# A nanobody against the ribonuclease P protein from Micrococcales

Target, ribonuclease P protein component (possibly one domain of it): MVVVQMRTHSMTDPGPTRVGFVVSKAVGDAVTRNRVKRILRHAVAARLSQIGEGQDIVIRALPSASHGVSTTGSRRLRAEVDTLLDRVCESSPSRPSPLVSR

Starting nanobody: QVQLQESGGGLVQAGGSLRLSCAASGTISSENLMGWYRQAPGKEREFVATIFSDRDITYADSVKGRFTISRDNAKNTVYLQMNSLKPEDTAVYYCAVLSDDPEHPNIARFYWGQGTQVTVSS

Structure prediction before any mutation:
Amino acid sequence: MVVVQMRTHSMTDPGPTRVGFVVSKAVGDAVTRNRVKRILRHAVAARLSQIGEGQDIVIRALPSASHGVSTTGSRRLRAEVDTLLDRVCESSPSRPSPLVSR
Amino acid sequence: QVQLQESGGGLVQAGGSLRLSCAASGTISSENLMGWYRQAPGKEREFVATIFSDRDITYADSVKGRFTISRDNAKNTVYLQMNSLKPEDTAVYYCAVLSDDPEHPNIARFYWGQGTQVTVSS
């Protein structure tokens, strides 16, 4: 239902983590797209401490994400996004240390 | 550019209550998510709660039933009512907002507050 990509900022362009939510019209009408985007936002917010600063993340909703408006579909969408975010954080390991925000 | 100002932290006895507030200023989208995170000494910052709307709230398991998040959209202010406080809740509490970029509405940025200390004594 979704694709997640994460890239670390270059040292010459520091800044806060940025998140791109790509939810095309193929997913559904405006109400459907807004609900899907909201689920994706919550998934990112729950993992902000693991993601940290200086990242670019793109989360792309595929057309099948339209099922995320039902109770069962929203749970499945969230579970998939959670799994993909955890995988992306694991495949880009950094030194284990507390996240410090300025 | 968004700035966050937390308030309401302090020292409280176990079993007591505190209410945290965080006001966001600057250019902020109506499509925003606000939340609370905390960092105890020697530990990683952890998620506490997020809110988009009264019907769209998420809590960490460790605070469910004790903490309540709410917001005032007119003031772009998020609150955290903390009841039945435990010494384990001792931490610096950070406010955060995920706000869409007005020029690029599919791109959102996280902004952090400076933090407010909460100390729960036994």

The site combined a helical face of the target, running from R38 to S49, with a strand carrying R18 to F21. At the start, the nanobody's CDR3 paired with the strand through the backbones of N106 and A108. Its E31 and D100 formed salt bridges with target R41, CDR2 met target R38 and H42, and framework Y37 and W112 rested against target L48.

All structures and binding effects described here were inferred by computation, not observed. Residues are numbered sequentially along each chain, not by an antibody scheme. Mutations always refer to the nanobody, and each mutant was made from and compared with the incumbent, the best design up to that point.

## CDR3 along the helix and strand

L98Y+P105D was predicted to bind more weakly. In the incumbent, L98 lay against target R41 and the backbone of P105 hydrogen-bonded to target K37. The mutant could not be placed reliably, so the added bulk at 98 could not be separated from the new charge and flexibility at 105.

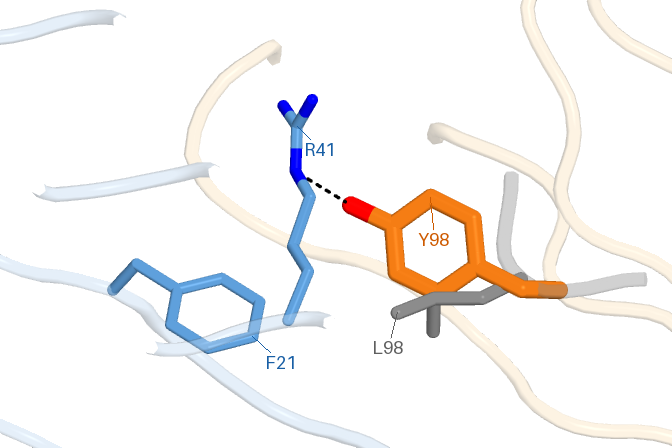
L98Y near target F21 and R41, with the old side chain gray, the new one orange and target residues blue. Throughout, dashed lines are the polar contacts of just the one model drawn; only those that persist from model to model count as bonds in the text.

D100P also weakened predicted binding and left the docking uncertain. Proline removed the CDR3 carboxylate that had paired with target R41 and restricted the loop's backbone, either of which might have mattered.

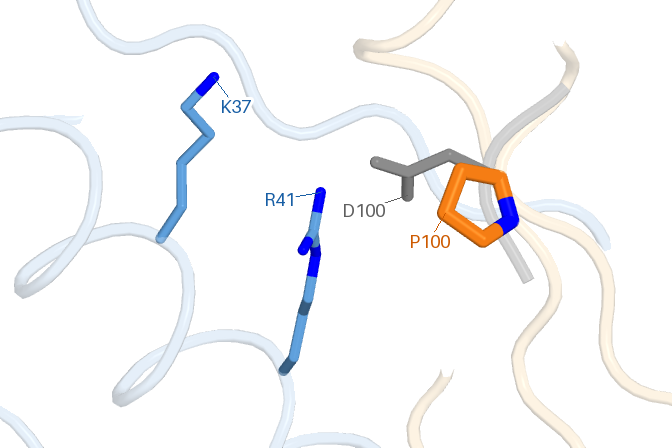
D100P with target K37 and R41.

F110L was predicted to bind more tightly and became the incumbent. The phenylalanine had packed against target V44 and L48. Leucine kept L48, added packing on target T17 and formed a backbone hydrogen bond with it, while binder I107 settled against target R18. The smaller side chain probably let CDR3 lie closer to the target.

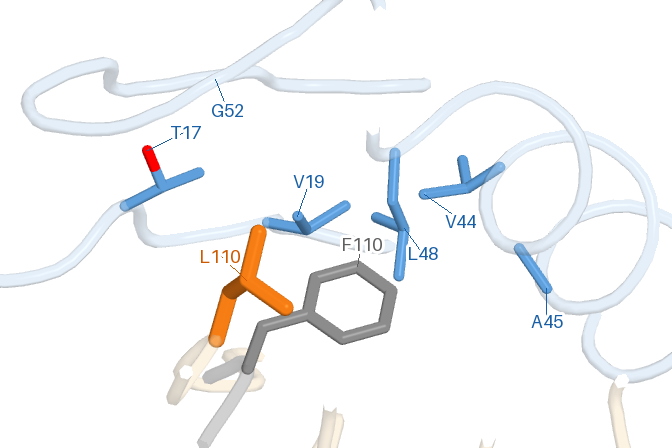
F110L among target T17, V19, V44, A45, L48 and G52.

## The surface around target A45 and the strand edge

T50D was computed to be strongly unfavorable. The CDR2 threonine had only grazed target A45, and with aspartate no dependable complex emerged. A carboxylate beside that nonpolar side chain may have lost water without finding a partner.

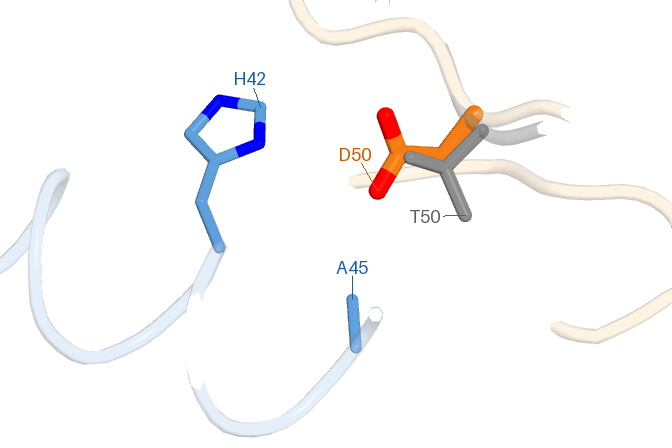
T50D beside target H42 and A45.

N106L left predicted binding about the same, and the incumbent stayed. Both residues made the backbone hydrogen bond with target F21, which needed no particular side-chain group. New packing of binder L98 on F21 brought no clear benefit.

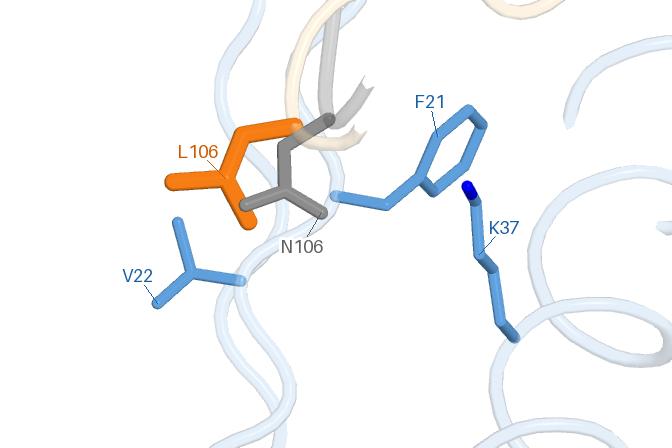
N106L with target F21, V22 and K37.

L98I was predicted to bind much more weakly. Leucine had by then only light contact with target V19 and V44, whereas isoleucine packed on target A45 and L48, and binder L33 picked up target R41. These gains did not explain the loss, though branching next to the backbone may have strained the base of CDR3.

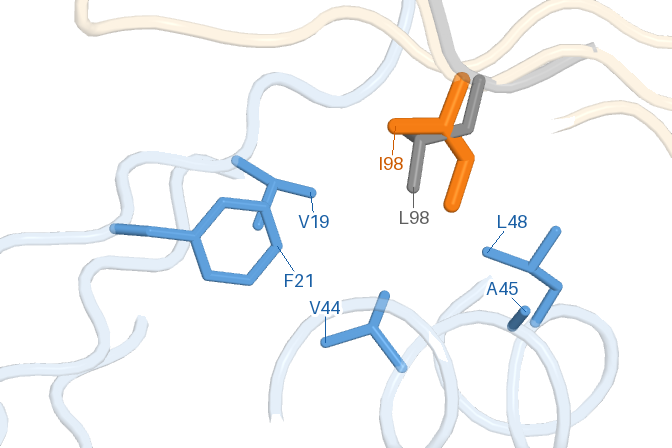
L98I among target V19, F21, V44, A45 and L48.

T50I was predicted to be harmless, but no advance, and was not kept. It turned a glancing contact with target A45 into real packing. Set beside T50D, this suggested that the position tolerated nonpolar bulk far better than negative charge.

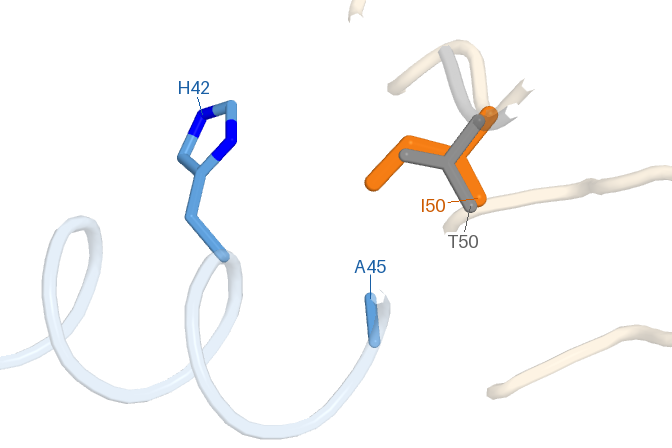
T50I beside target H42 and A45.

F52V+I107N made little difference to predicted binding and was set aside. In CDR2, valine kept the phenylalanine's contact with target H42 but lost R41, which binder L33 took up. In CDR3, asparagine gave up packing on target R18 and merely brushed V19 and G20. The L33 contact may have offset these losses.

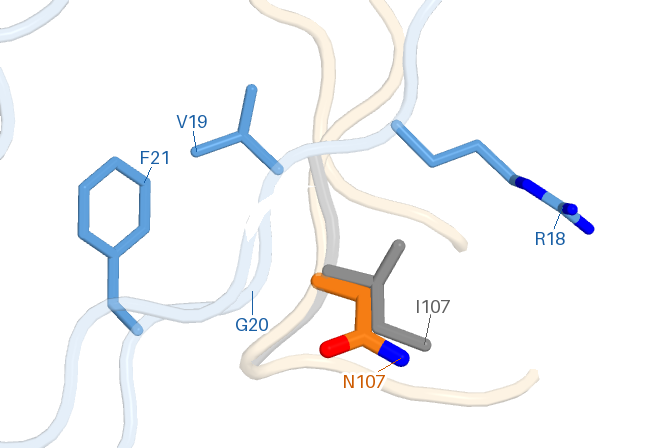
I107N with target R18, V19, G20 and F21.

## The strand pairing and its flanking contacts

With L110V+Y111V, predicted binding was essentially unchanged, so the incumbent stood. V110 preserved leucine's backbone bond to target T17 and its packing on T17 and L48. V111 lost the tyrosine's contact with target P16, which therefore seemed dispensable in this pairing.

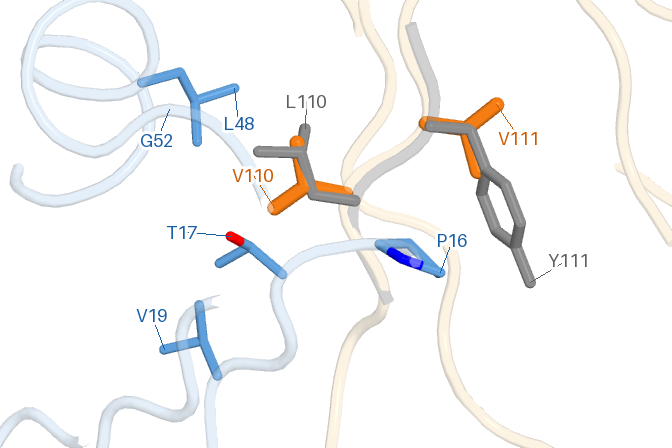
L110V+Y111V with target P16, T17, V19, L48 and G52.

A108T was computed to be favorable and was carried forward. Alanine had bonded to target V19 through its backbone alone. Threonine kept that bond and added another to the V19 backbone, plausibly securing the strand pairing with its hydroxyl.

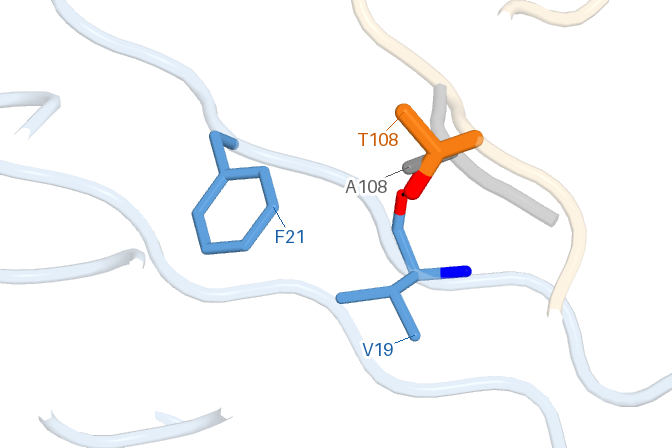
A108T next to target V19 and F21.

F52L was less likely to bind, by the model. The aromatic ring had covered target R41, H42 and A45, while leucine only skimmed R38, R41 and H42. Gains elsewhere, including a salt bridge from binder D100 to target R41, did not compensate. Lost helix coverage was a possible cause, but the earlier neutral mutant containing valine argued against a strict need for a ring.

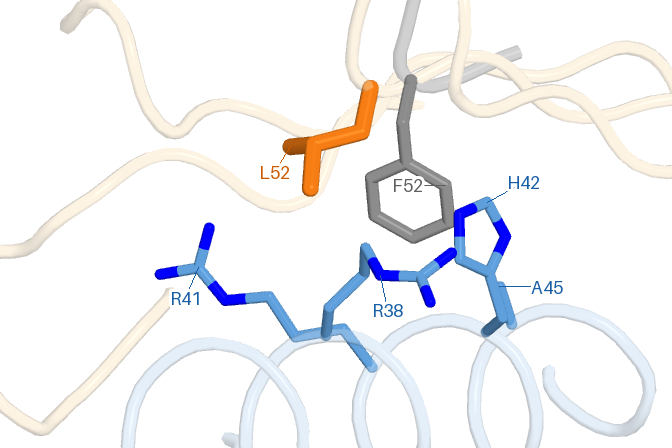
F52L facing target R38, R41, H42 and A45.

I107L strengthened predicted binding and joined the incumbent. Both isomers packed on target R18, whose long side chain offers a nonpolar surface, and the backbone bond from binder N106 to target F21 was actually lost. The contacts gave no clear reason for the improvement.

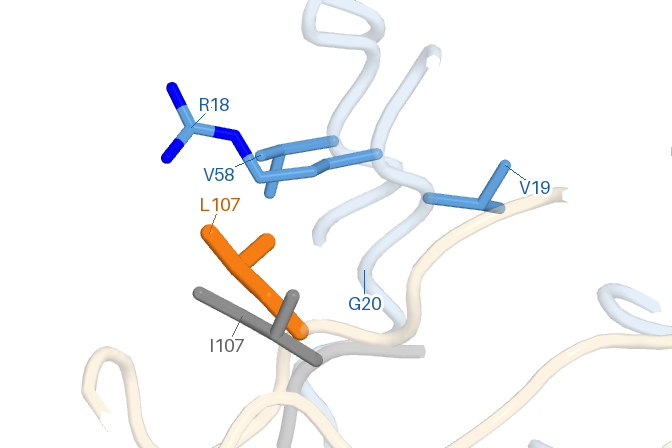
I107L among target R18, V19, G20 and V58.

L110S was predicted to be very harmful. Serine retained the backbone bond to target T17 and contact with L48, but no longer packed on T17, and the nanobody shifted. Binder L98 moved from target V19 to A45 and L48, L107 left target R18, and a salt bridge from binder E44 to target R95 disappeared. Serine was probably too small and polar to hold this end of CDR3 in place.

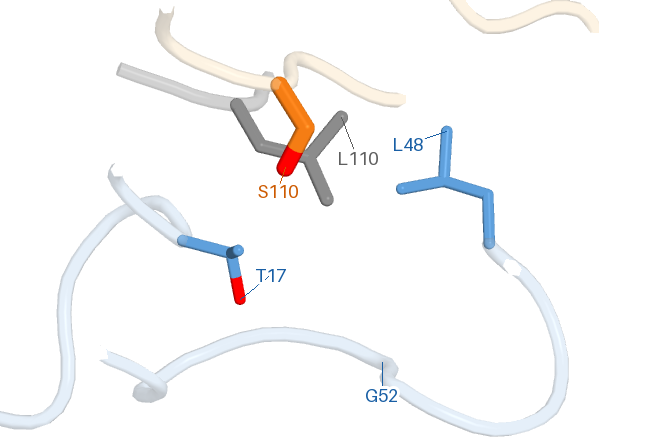
L110S with target T17, L48 and G52.

Predicted binding was far weaker for D56E+T108P. In CDR2, D56 had packed on target R38 and H42, forming a salt bridge with the former and a hydrogen bond with the latter. Glutamate traded all this for a salt bridge with target R41. Proline kept a backbone bond to target V19 but lost threonine's additional one, and binder R109 came close to the like-charged target R18. Either mutation could have been responsible.

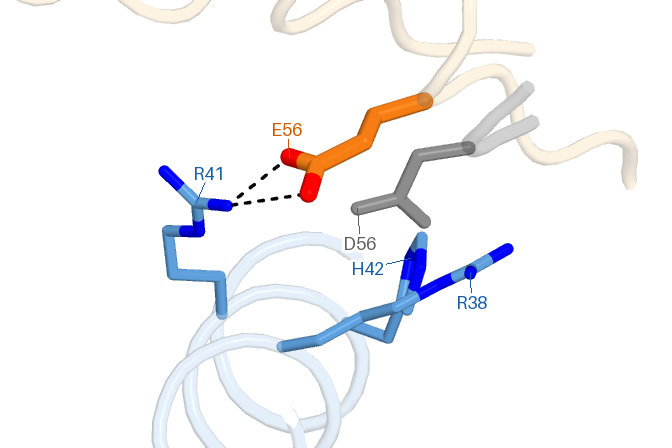
D56E with target R38, R41 and H42.

L98N was computed to be highly unfavorable. Leucine had packed on target V19 in this incumbent, but asparagine made only faint contact with target F21 and R41, and binder T50 lost its packing on target A45. Together with L98I, this suggested that the position needed leucine's shape as well as its hydrophobicity.

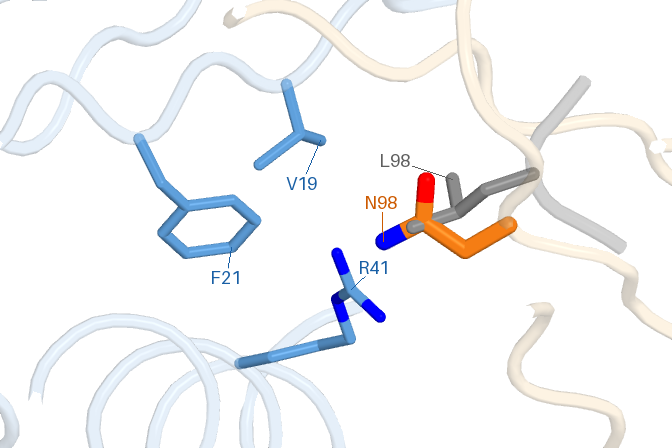
L98N near target V19, F21 and R41.

## CDR2, the helical face and CDR3

T58Y+N106D was predicted to bind about as well as the incumbent and was not adopted. Tyrosine packed on target H42, which threonine had scarcely reached. Aspartate, like asparagine, stayed loosely beside target V19 to F21. Binder E44 lost its salt bridge with target R95.

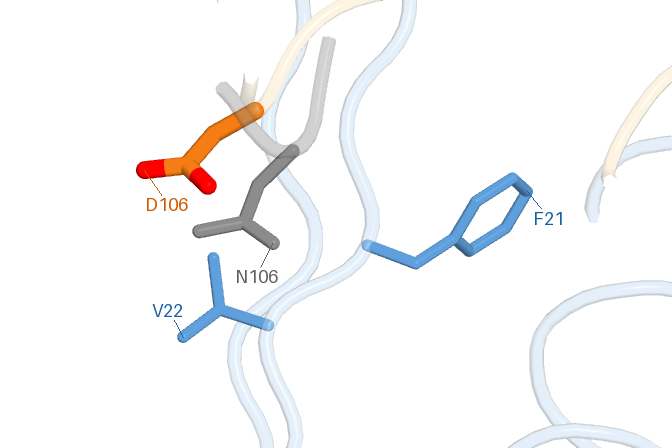
N106D beside target F21 and V22.

R55I was computed to be neutral and was also left behind. The CDR2 arginine had been at the fringe of target R38, and isoleucine made no lasting contact. Removing a positive charge there brought no evident gain, and binder E44 again parted from target R95.

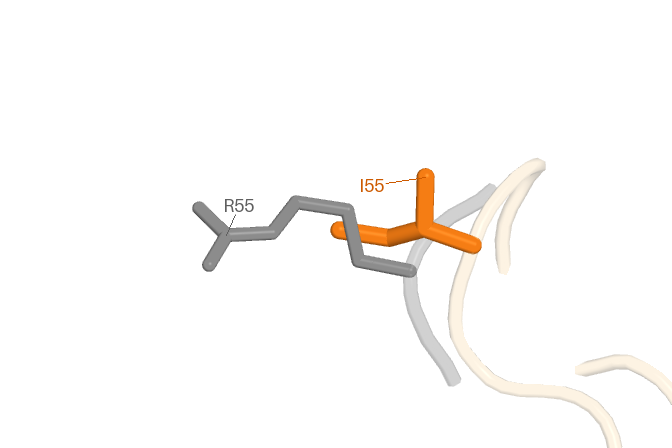
R55I, with no target residue close enough to be drawn.

L110F, restoring the starting residue, was predicted to bind far more weakly. Phenylalanine kept target L48 but lost both the packing and the backbone bond at target T17. The nanobody moved, with L33 leaving target A45 for H42 and binder R45 losing its packing on target S49. This reinforced the inference that the ring was too bulky for close approach to T17.

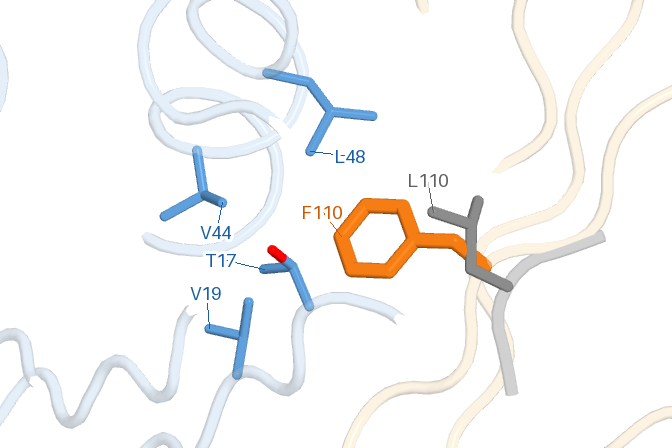
L110F with target T17, V19, V44 and L48, the old binder laid onto the new pose.

T50S+T58Q was more likely to bind, by the model, and became the incumbent. Serine loosened the packing on target A45, while binder F47 and F52 came to rest on that residue. Glutamine reached farther than threonine, packing on target H42 and hydrogen-bonding to its backbone and to target R78. Binder D56 gained a salt bridge with target R41, and E44 lost its bridge with target R95. The glutamine's bonds offered an appealing explanation, but neither mutation was tested alone.

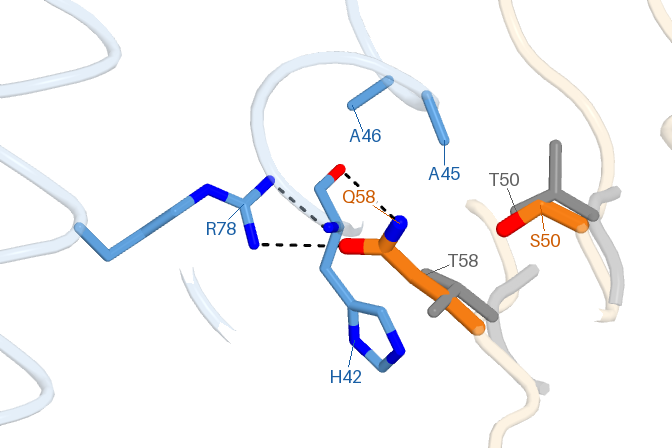
T50S+T58Q with target H42, A45, A46 and R78.

## The assembled interface

The best design carried T50S+T58Q+I107L+A108T+F110L. It was predicted to bind much more tightly than the starting nanobody, and its interface was modelled with confidence.

Final nanobody: QVQLQESGGGLVQAGGSLRLSCAASGTISSENLMGWYRQAPGKEREFVASIFSDRDIQYADSVKGRFTISRDNAKNTVYLQMNSLKPEDTAVYYCAVLSDDPEHPNLTRLYWGQGTQVTVSS

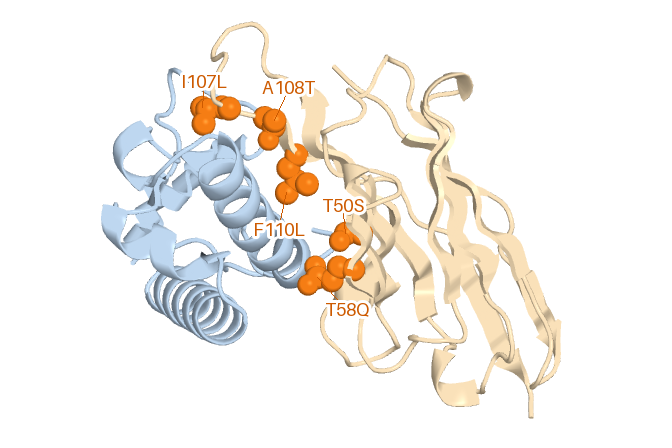
The final complex, with the target pale blue, the binder pale orange and side chains that differ from the start as orange spheres.

The predictions favored a CDR3 paired closely with target T17 and V19. That meant a medium-sized aliphatic residue at binder 110, against target T17 and L48, and threonine at 108 for extra bonding to the V19 backbone. Leucine was preferred at 107, against target R18, and at 98, against V19.

On the helix, the favored design covered target A45, A46 and L48 with binder L33, Y37, F47, F52 and W112. Its D56 engaged target R38, R41 and H42, while Q58, accompanied by S50, bridged H42 and R78. Binder positions 55 and 106 appeared permissive, and the salt bridge to target R95 was not needed.

The predictions argued against phenylalanine or serine at binder 110, isoleucine or asparagine at 98, aspartate at 50, leucine at 52 and proline at 100. L98Y+P105D and D56E+T108P were disfavored as pairs. Added packing alone was an unreliable guide to predicted binding on this target.